A nanobody against an archaeal PemK/MazF family toxin

This site posed the problem of covering greasy and charged surface at the same time. Its strands carried isoleucines, a phenylalanine and a valine alongside basic side chains, and the surrounding loops were rich in lysine, histidine, asparagine and tyrosine. A binder had to shield the hydrocarbon from water while leaving the polar groups with partners.

The target was an archaeal type II toxin-antitoxin system toxin of the PemK/MazF family, with this sequence: MGVFKEGDIVIGKVSFADSHIFKIRPTLIIVERFTSNDFVVLYITKTSYSDEYSIPIYANDIETGHIKYIPSYVRVNKPHILPRNKLYNKVAELKEEKMKQITEVWEKYRE

The starting binder was a nanobody of 119 residues: QVKLQESGGGLVQPGGSLRLSCASSVPLSSFIYMGWYRQAPGKQRELVAGIDIYGDIDYADSVKGRFTISRDDAKNTVFLQMNSLTTEDTAVYYCNAFSGEDYDLDEYWGQGTQVTVSS

Here is the predicted structure of the unmutated complex.
């Protein structure tokens, strides 16, 4: 049983409401919601978009572990809520400075 | 190199049963999610059944109560027991597994096995 926390990059089973399809992919835990026992996660992609919603993650942003593609991109405009049983392997952990950057941008777009 | 090999497909009459096997070249504990998909001619590939590392199982609504997914870790094999088959179950069935750190690249597929339900 793994303990997941904010700043962890964890493989998750992400469902898309519009398509009723799921994908298994790396996600960044941005918020642990204790009352509902779930997590707000952000989508991670290997492709940058020109819409200014992609924050790159480089090797020096990683505290522990690794991710396959450097850089990878956190999508701050598409949060997902995942219960713990939809999070699988922790693959990396971001440094505190990078998490602060991501969190500040995310907060800007959630209103 | 991870390899998945399906077997057990074939021709069966409506109401009949088949058991599909998916043999893995690596221990099943290497995967976080495994399952069976199928694709009929002219249709999109669809999930039939899947099982994750926590033992949680997904079934398509069309197969619930008729199909059972299971695994044998000692044999590195995942099974799909298919009962009460109808002609609408005719498809190529694929074994699929994820072991990866990345959403696009640590996904593995078998070559597929044909299941034909016909009189």

Nothing was measured at the bench, and all structures and binding effects were computational predictions. Numbering runs sequentially along each chain and follows no antibody scheme. Each variant was made from the best design up to that point, its parent, and compared with it.

In the starting model, the target's Y88 was surrounded by the binder's I32 from CDR1 and D52, I53 and Y54 from CDR2. The binder's Y33 lay against the target's F22 and I24, and its D58 formed a salt bridge with the target's K13. CDR3 reached the target's I24, P26 and K68.

The first variant changed D to E at position 106, in CDR3, and the predicted interaction was neither stronger nor weaker than the parent's. Aspartate had formed a salt bridge with the target's K68, and glutamate did the same. A flexible lysine could presumably meet the carboxylate at either length. The starting design remained the parent.

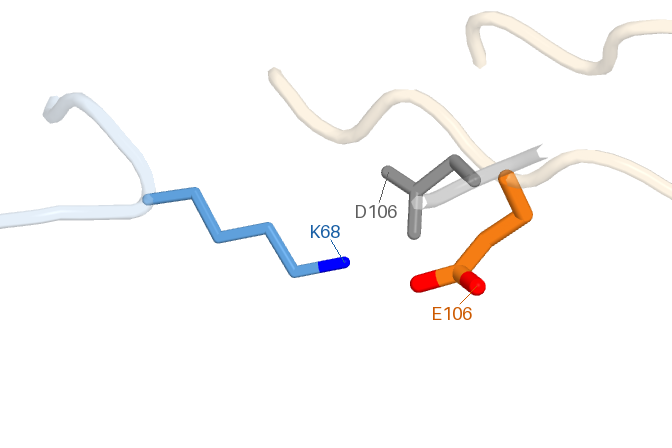
D to E at binder position 106 near the target's K68, with the old side chain in gray, the new one in orange and target residues in blue. Each close-up shows one of several predicted models, with close polar atoms joined by dashes; only those that persist from model to model count as bonds in the text.

Replacing Y with A at position 54 in CDR2, together with Y with W at position 103 in CDR3, was predicted to compromise binding. Y54 had rested against the target's N85 and Y88 and hydrogen bonded to the backbone of its L87, while Y103 had touched the target's P26. The variant could not be placed reliably, so its new contacts were unknown. Alanine gave up both a ring and a hydroxyl, and tryptophan needed more room, but the loss could not be assigned to either alone. Neither was kept.

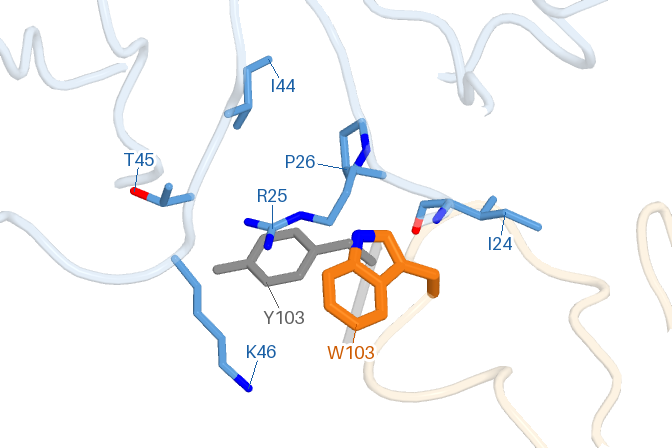
Y to W at binder position 103, with the target's I24, R25, P26, I44, T45 and K46.

The calculation for F to Q at position 98, in CDR3, suggested poorer binding. Phenylalanine had leaned on the target's I24, and with glutamine no trustworthy arrangement of the complex emerged. A flexible side chain ending in an amide may have been a poor cover for that isoleucine, at least in this parent. F98 stayed.

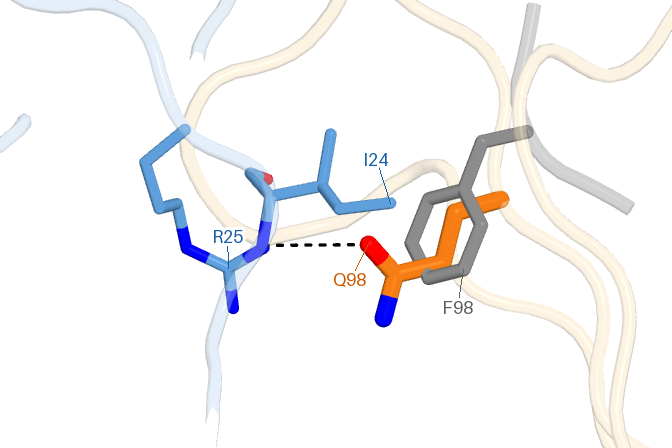
F to Q at binder position 98, with the target's I24 and R25.

Changing D to G at position 56 in CDR2 and G to V at position 100 in CDR3 made the modelled interaction stronger. D56 had hydrogen bonded to the target's N85, and glycine made no lasting contact in its place. G100 had only grazed the target's I11, whereas valine settled against the target's N89. The added hydrocarbon may have filled a gap, or CDR2 may have benefited from less charge and more freedom, and the two effects were not separated. This variant became the parent, carrying both replacements.

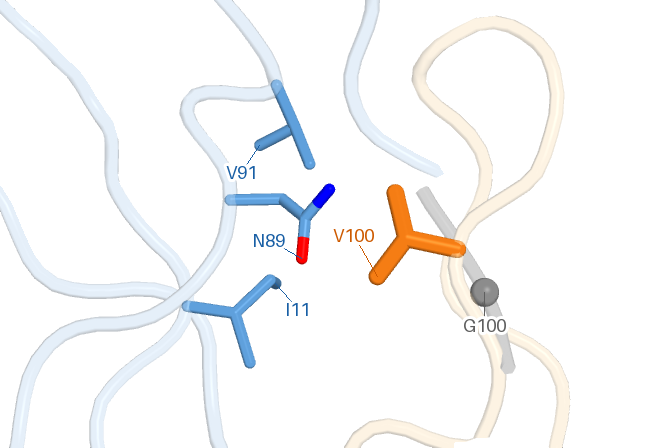
G to V at binder position 100, with the old binder laid onto the new pose and the target's I11, N89 and V91 drawn.

With F changed to Y at position 98, binding was expected to be essentially untouched. Tyrosine met the target's I24 as phenylalanine had, and elsewhere the binder's D104 gained a hydrogen bond to the target's H66. The ring apparently did the same job with or without a hydroxyl, and the extra bond brought no clear benefit. The parent was retained.

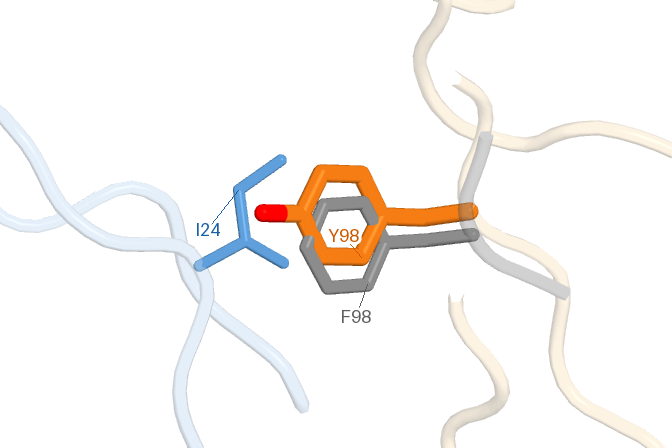
F to Y at binder position 98, beside the target's I24.

Modelling Y to I at position 54 suggested much poorer binding. Isoleucine still touched the target's N85, but it lost tyrosine's contact with Y88 and the hydrogen bond to the backbone of L87. Hydrophobic bulk was evidently insufficient here, probably because a short, branched side chain offered neither a flat face nor a polar tip. This fitted the earlier variant containing alanine at 54, without clearing the tryptophan that accompanied it. Y54 was kept.

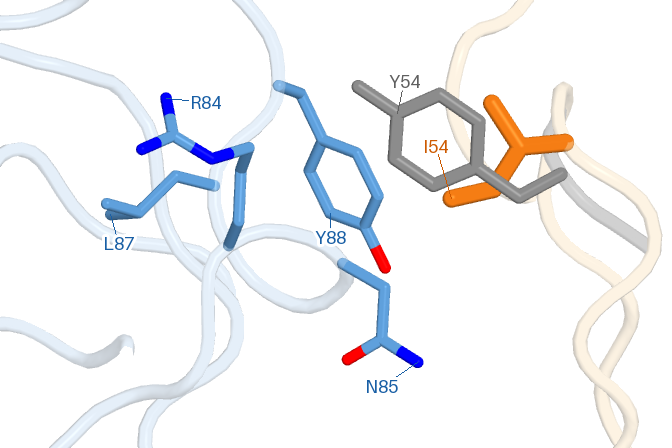
Y to I at binder position 54, with the target's R84, N85, L87 and Y88.

Relative to the parent, D to T at position 52 in CDR2 made the predicted interaction far weaker. Aspartate had both touched and hydrogen bonded to the target's Y88, and the threonine variant had no dependable placement on the target. A carboxylate is a good acceptor for a tyrosine hydroxyl, and threonine, shorter and neutral, probably could not reproduce that geometry. The replacement was discarded.

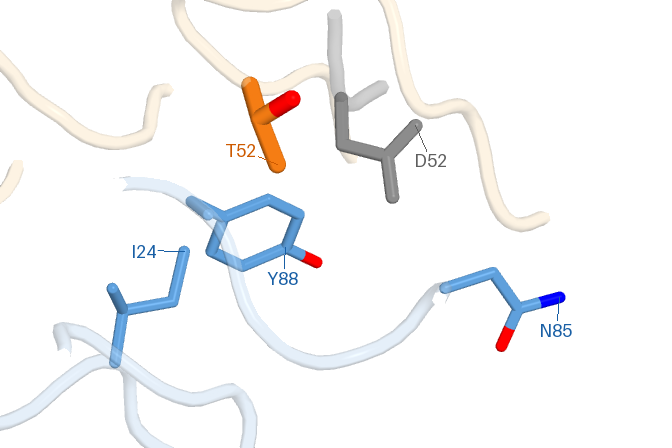
D to T at binder position 52, with the target's I24, N85 and Y88.

The replacement of D with N at position 102, in CDR3, was predicted to improve binding. Aspartate had made only glancing contact with the target's H66, while the asparagine residue hydrogen bonded to it through the backbone. The two side chains are nearly the same shape, so the main chemical difference was the loss of a negative charge. In a loop crowded with acidic residues, that may have let the main chain settle closer to the target. This variant became the parent.

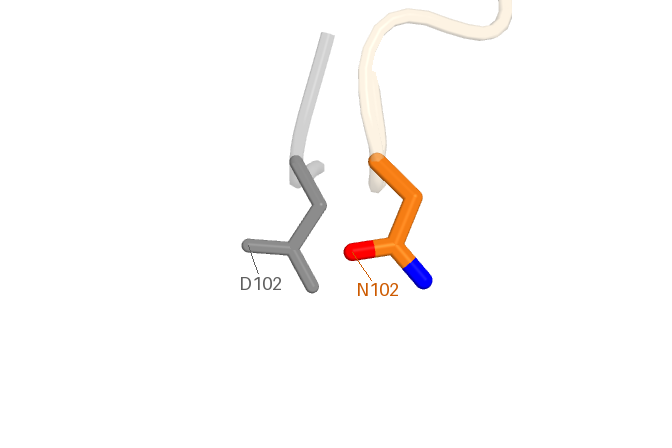
D to N at binder position 102, with no target residue near enough to be drawn.

The calculation for N to R at position 102 suggested unchanged binding. Arginine lost the bond to the target's H66 and found no regular partner, while the binder's D61 gained contact and a hydrogen bond with the target's H20. Those changes may have offset one another, or shedding the original negative charge may have mattered more than the bond to H66. N102 stayed.

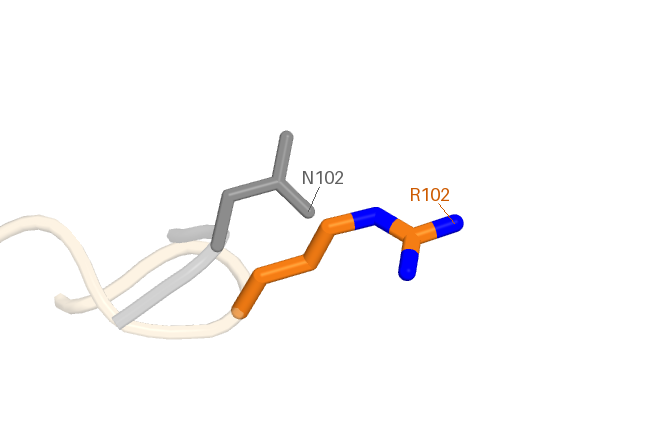
N to R at binder position 102, with no target residue within drawing range.

Changing N to S at position 102 and Y to Q at position 103 left the modelled interaction about as strong as before. Serine only brushed the target's H66, without the backbone hydrogen bond. Y103, which by this stage lay against the target's G65, H66 and V91, gave way to a glutamine that touched V91 and hydrogen bonded to its backbone. Compensation between the two was possible, but the pair showed that this stretch could do without an aromatic ring. The parent did not change.

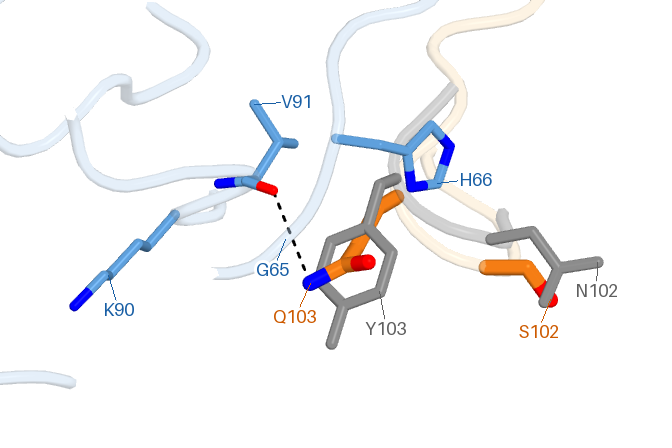
Y to Q at binder position 103 and N to S at 102, with the target's G65, H66, K90 and V91.

With L changed to A at position 105, in CDR3, binding was expected to improve. Leucine had touched the target's I11 and I24, and alanine reached only I24. Its neighbours made new contacts, however, the binder's Y103 with the target's I67 and the binder's D104 with the target's P26. The leucine may have been propping the loop away from the surface, so that trimming it let the rest fit better. This variant became the parent.

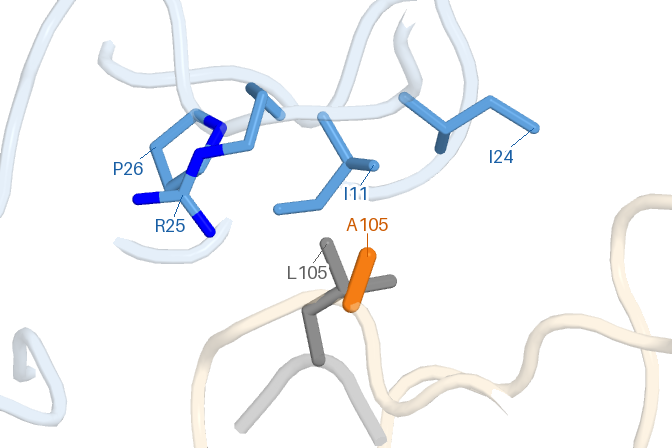
L to A at binder position 105, with the target's I11, I24, R25 and P26.

Modelling Y to G at position 103 suggested better binding. Tyrosine's contacts with the target's H66, I67 and V91 disappeared, and glycine instead formed a hydrogen bond with the target's K68, backbone to backbone. Glycine can adopt conformations that are costly for other residues and lets a main chain approach closely, which plausibly outweighed the lost ring. The glutamine tried earlier would have lacked that freedom. G103 was carried forward in the new parent.

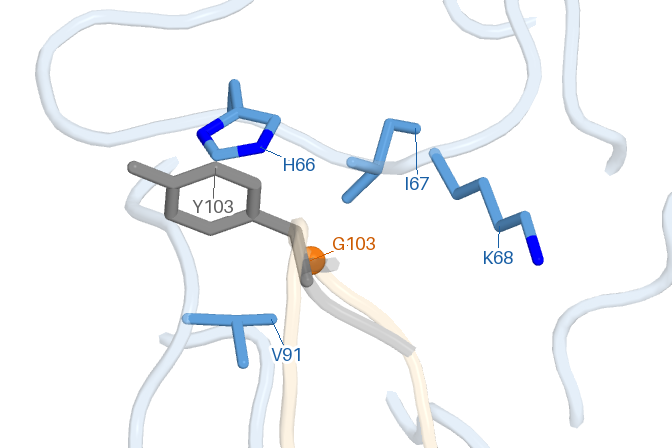
Y to G at binder position 103, with the target's H66, I67, K68 and V91.

Relative to that parent, S to N at position 30 in CDR1 made the predicted interaction neither stronger nor weaker. Neither residue held a persistent contact with the target, so exchanging one small polar side chain for another presumably had little to act on. S30 stayed.

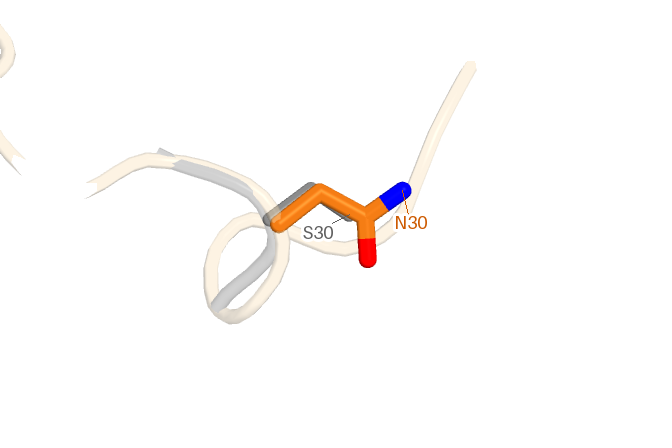
S to N at binder position 30, with no target residue close enough to be shown.

Replacing F with T at position 98 was predicted to leave binding much as it was. Threonine maintained the contact with the target's I24, perhaps through its methyl group. A ring was therefore unnecessary in this parent, and polarity alone could not explain the earlier glutamine result. Side-chain shape may have mattered, or the remodelled CDR3 may have depended less on this position. F98 was retained.

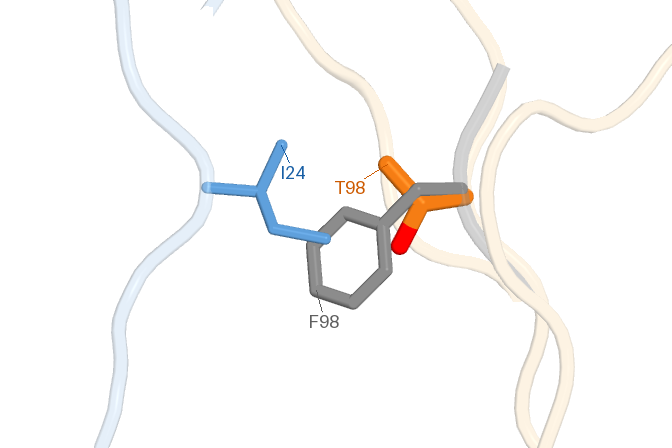
F to T at binder position 98, beside the target's I24.

The calculation for A to S at position 105 suggested no real change in binding. Serine preserved alanine's contact with the target's I24 and added a hydrogen bond to that residue's backbone. The bond may only have repaid the cost of taking a hydroxyl out of water. Both residues are small, consistent with size being what counted here. A105 stayed.

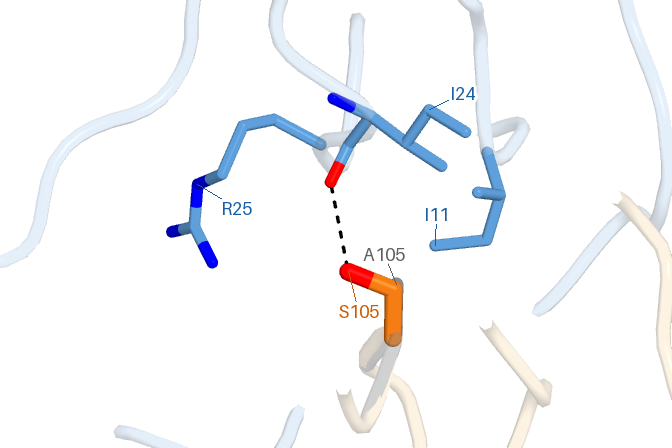
A to S at binder position 105, with the target's I11, I24 and R25.

Changing F to L at position 98 left the modelled interaction about level with the parent's. Leucine also rested on the target's I24. The binder's D58 gained a contact with the target's F22, while its Y33 lost one with K13 and its A105 lost one with I24. These shifts apparently amounted to little, and the replacement was not adopted.

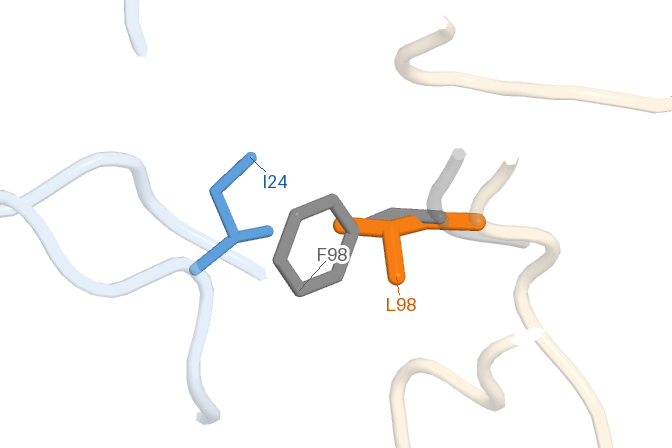
F to L at binder position 98, beside the target's I24.

The best design overall was thus the variant that introduced G103. It carried D to G at position 56, G to V at 100, D to N at 102, Y to G at 103 and L to A at 105. It was predicted to bind far better than the starting design, and its interface was modelled with confidence.

Its sequence was: QVKLQESGGGLVQPGGSLRLSCASSVPLSSFIYMGWYRQAPGKQRELVAGIDIYGGIDYADSVKGRFTISRDDAKNTVFLQMNSLTTEDTAVYYCNAFSVENGDADEYWGQGTQVTVSS

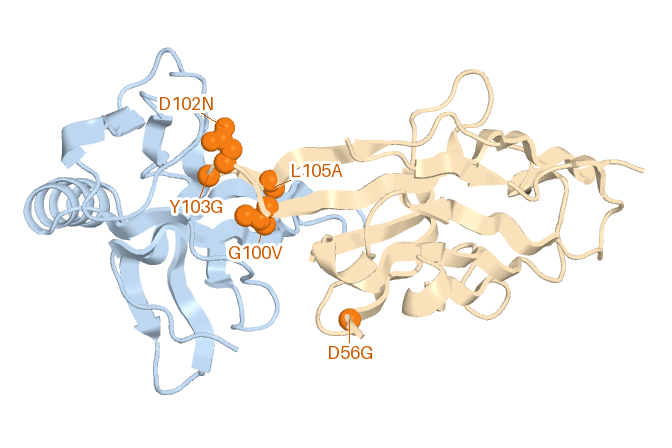
The whole final complex, with the target in pale blue, the binder in pale orange and the side chains that differ from the start as orange spheres.

The predictions favored, above all, preserving the cluster around the target's Y88. That meant aspartate at binder position 52 to hydrogen bond with it, and tyrosine at 54 to lie against N85 and Y88 while bonding to R84 and the backbone of L87. The binder's I32 and I53 completed the cluster, and its Y33 and L47 covered the target's F22, although those were never varied. Acidic side chains met the basic rim, with the binder's 58 paired to K13, 104 to R25 and 106 to K68, where either acid served.

In CDR3, the predictions favored a loop able to lie close to the target, with glycine at 103, alanine or serine at 105 and a non-acidic residue such as asparagine at 102. Valine at 100 met the target's I11 and N89, though its benefit was seen only together with glycine at 56. Position 98 covered the target's I24 about equally well with phenylalanine, tyrosine, leucine or threonine. The choices to avoid were threonine at 52, loss of the tyrosine at 54, glutamine at 98, and a return to aspartate at 102 or to bulky side chains at 103 and 105.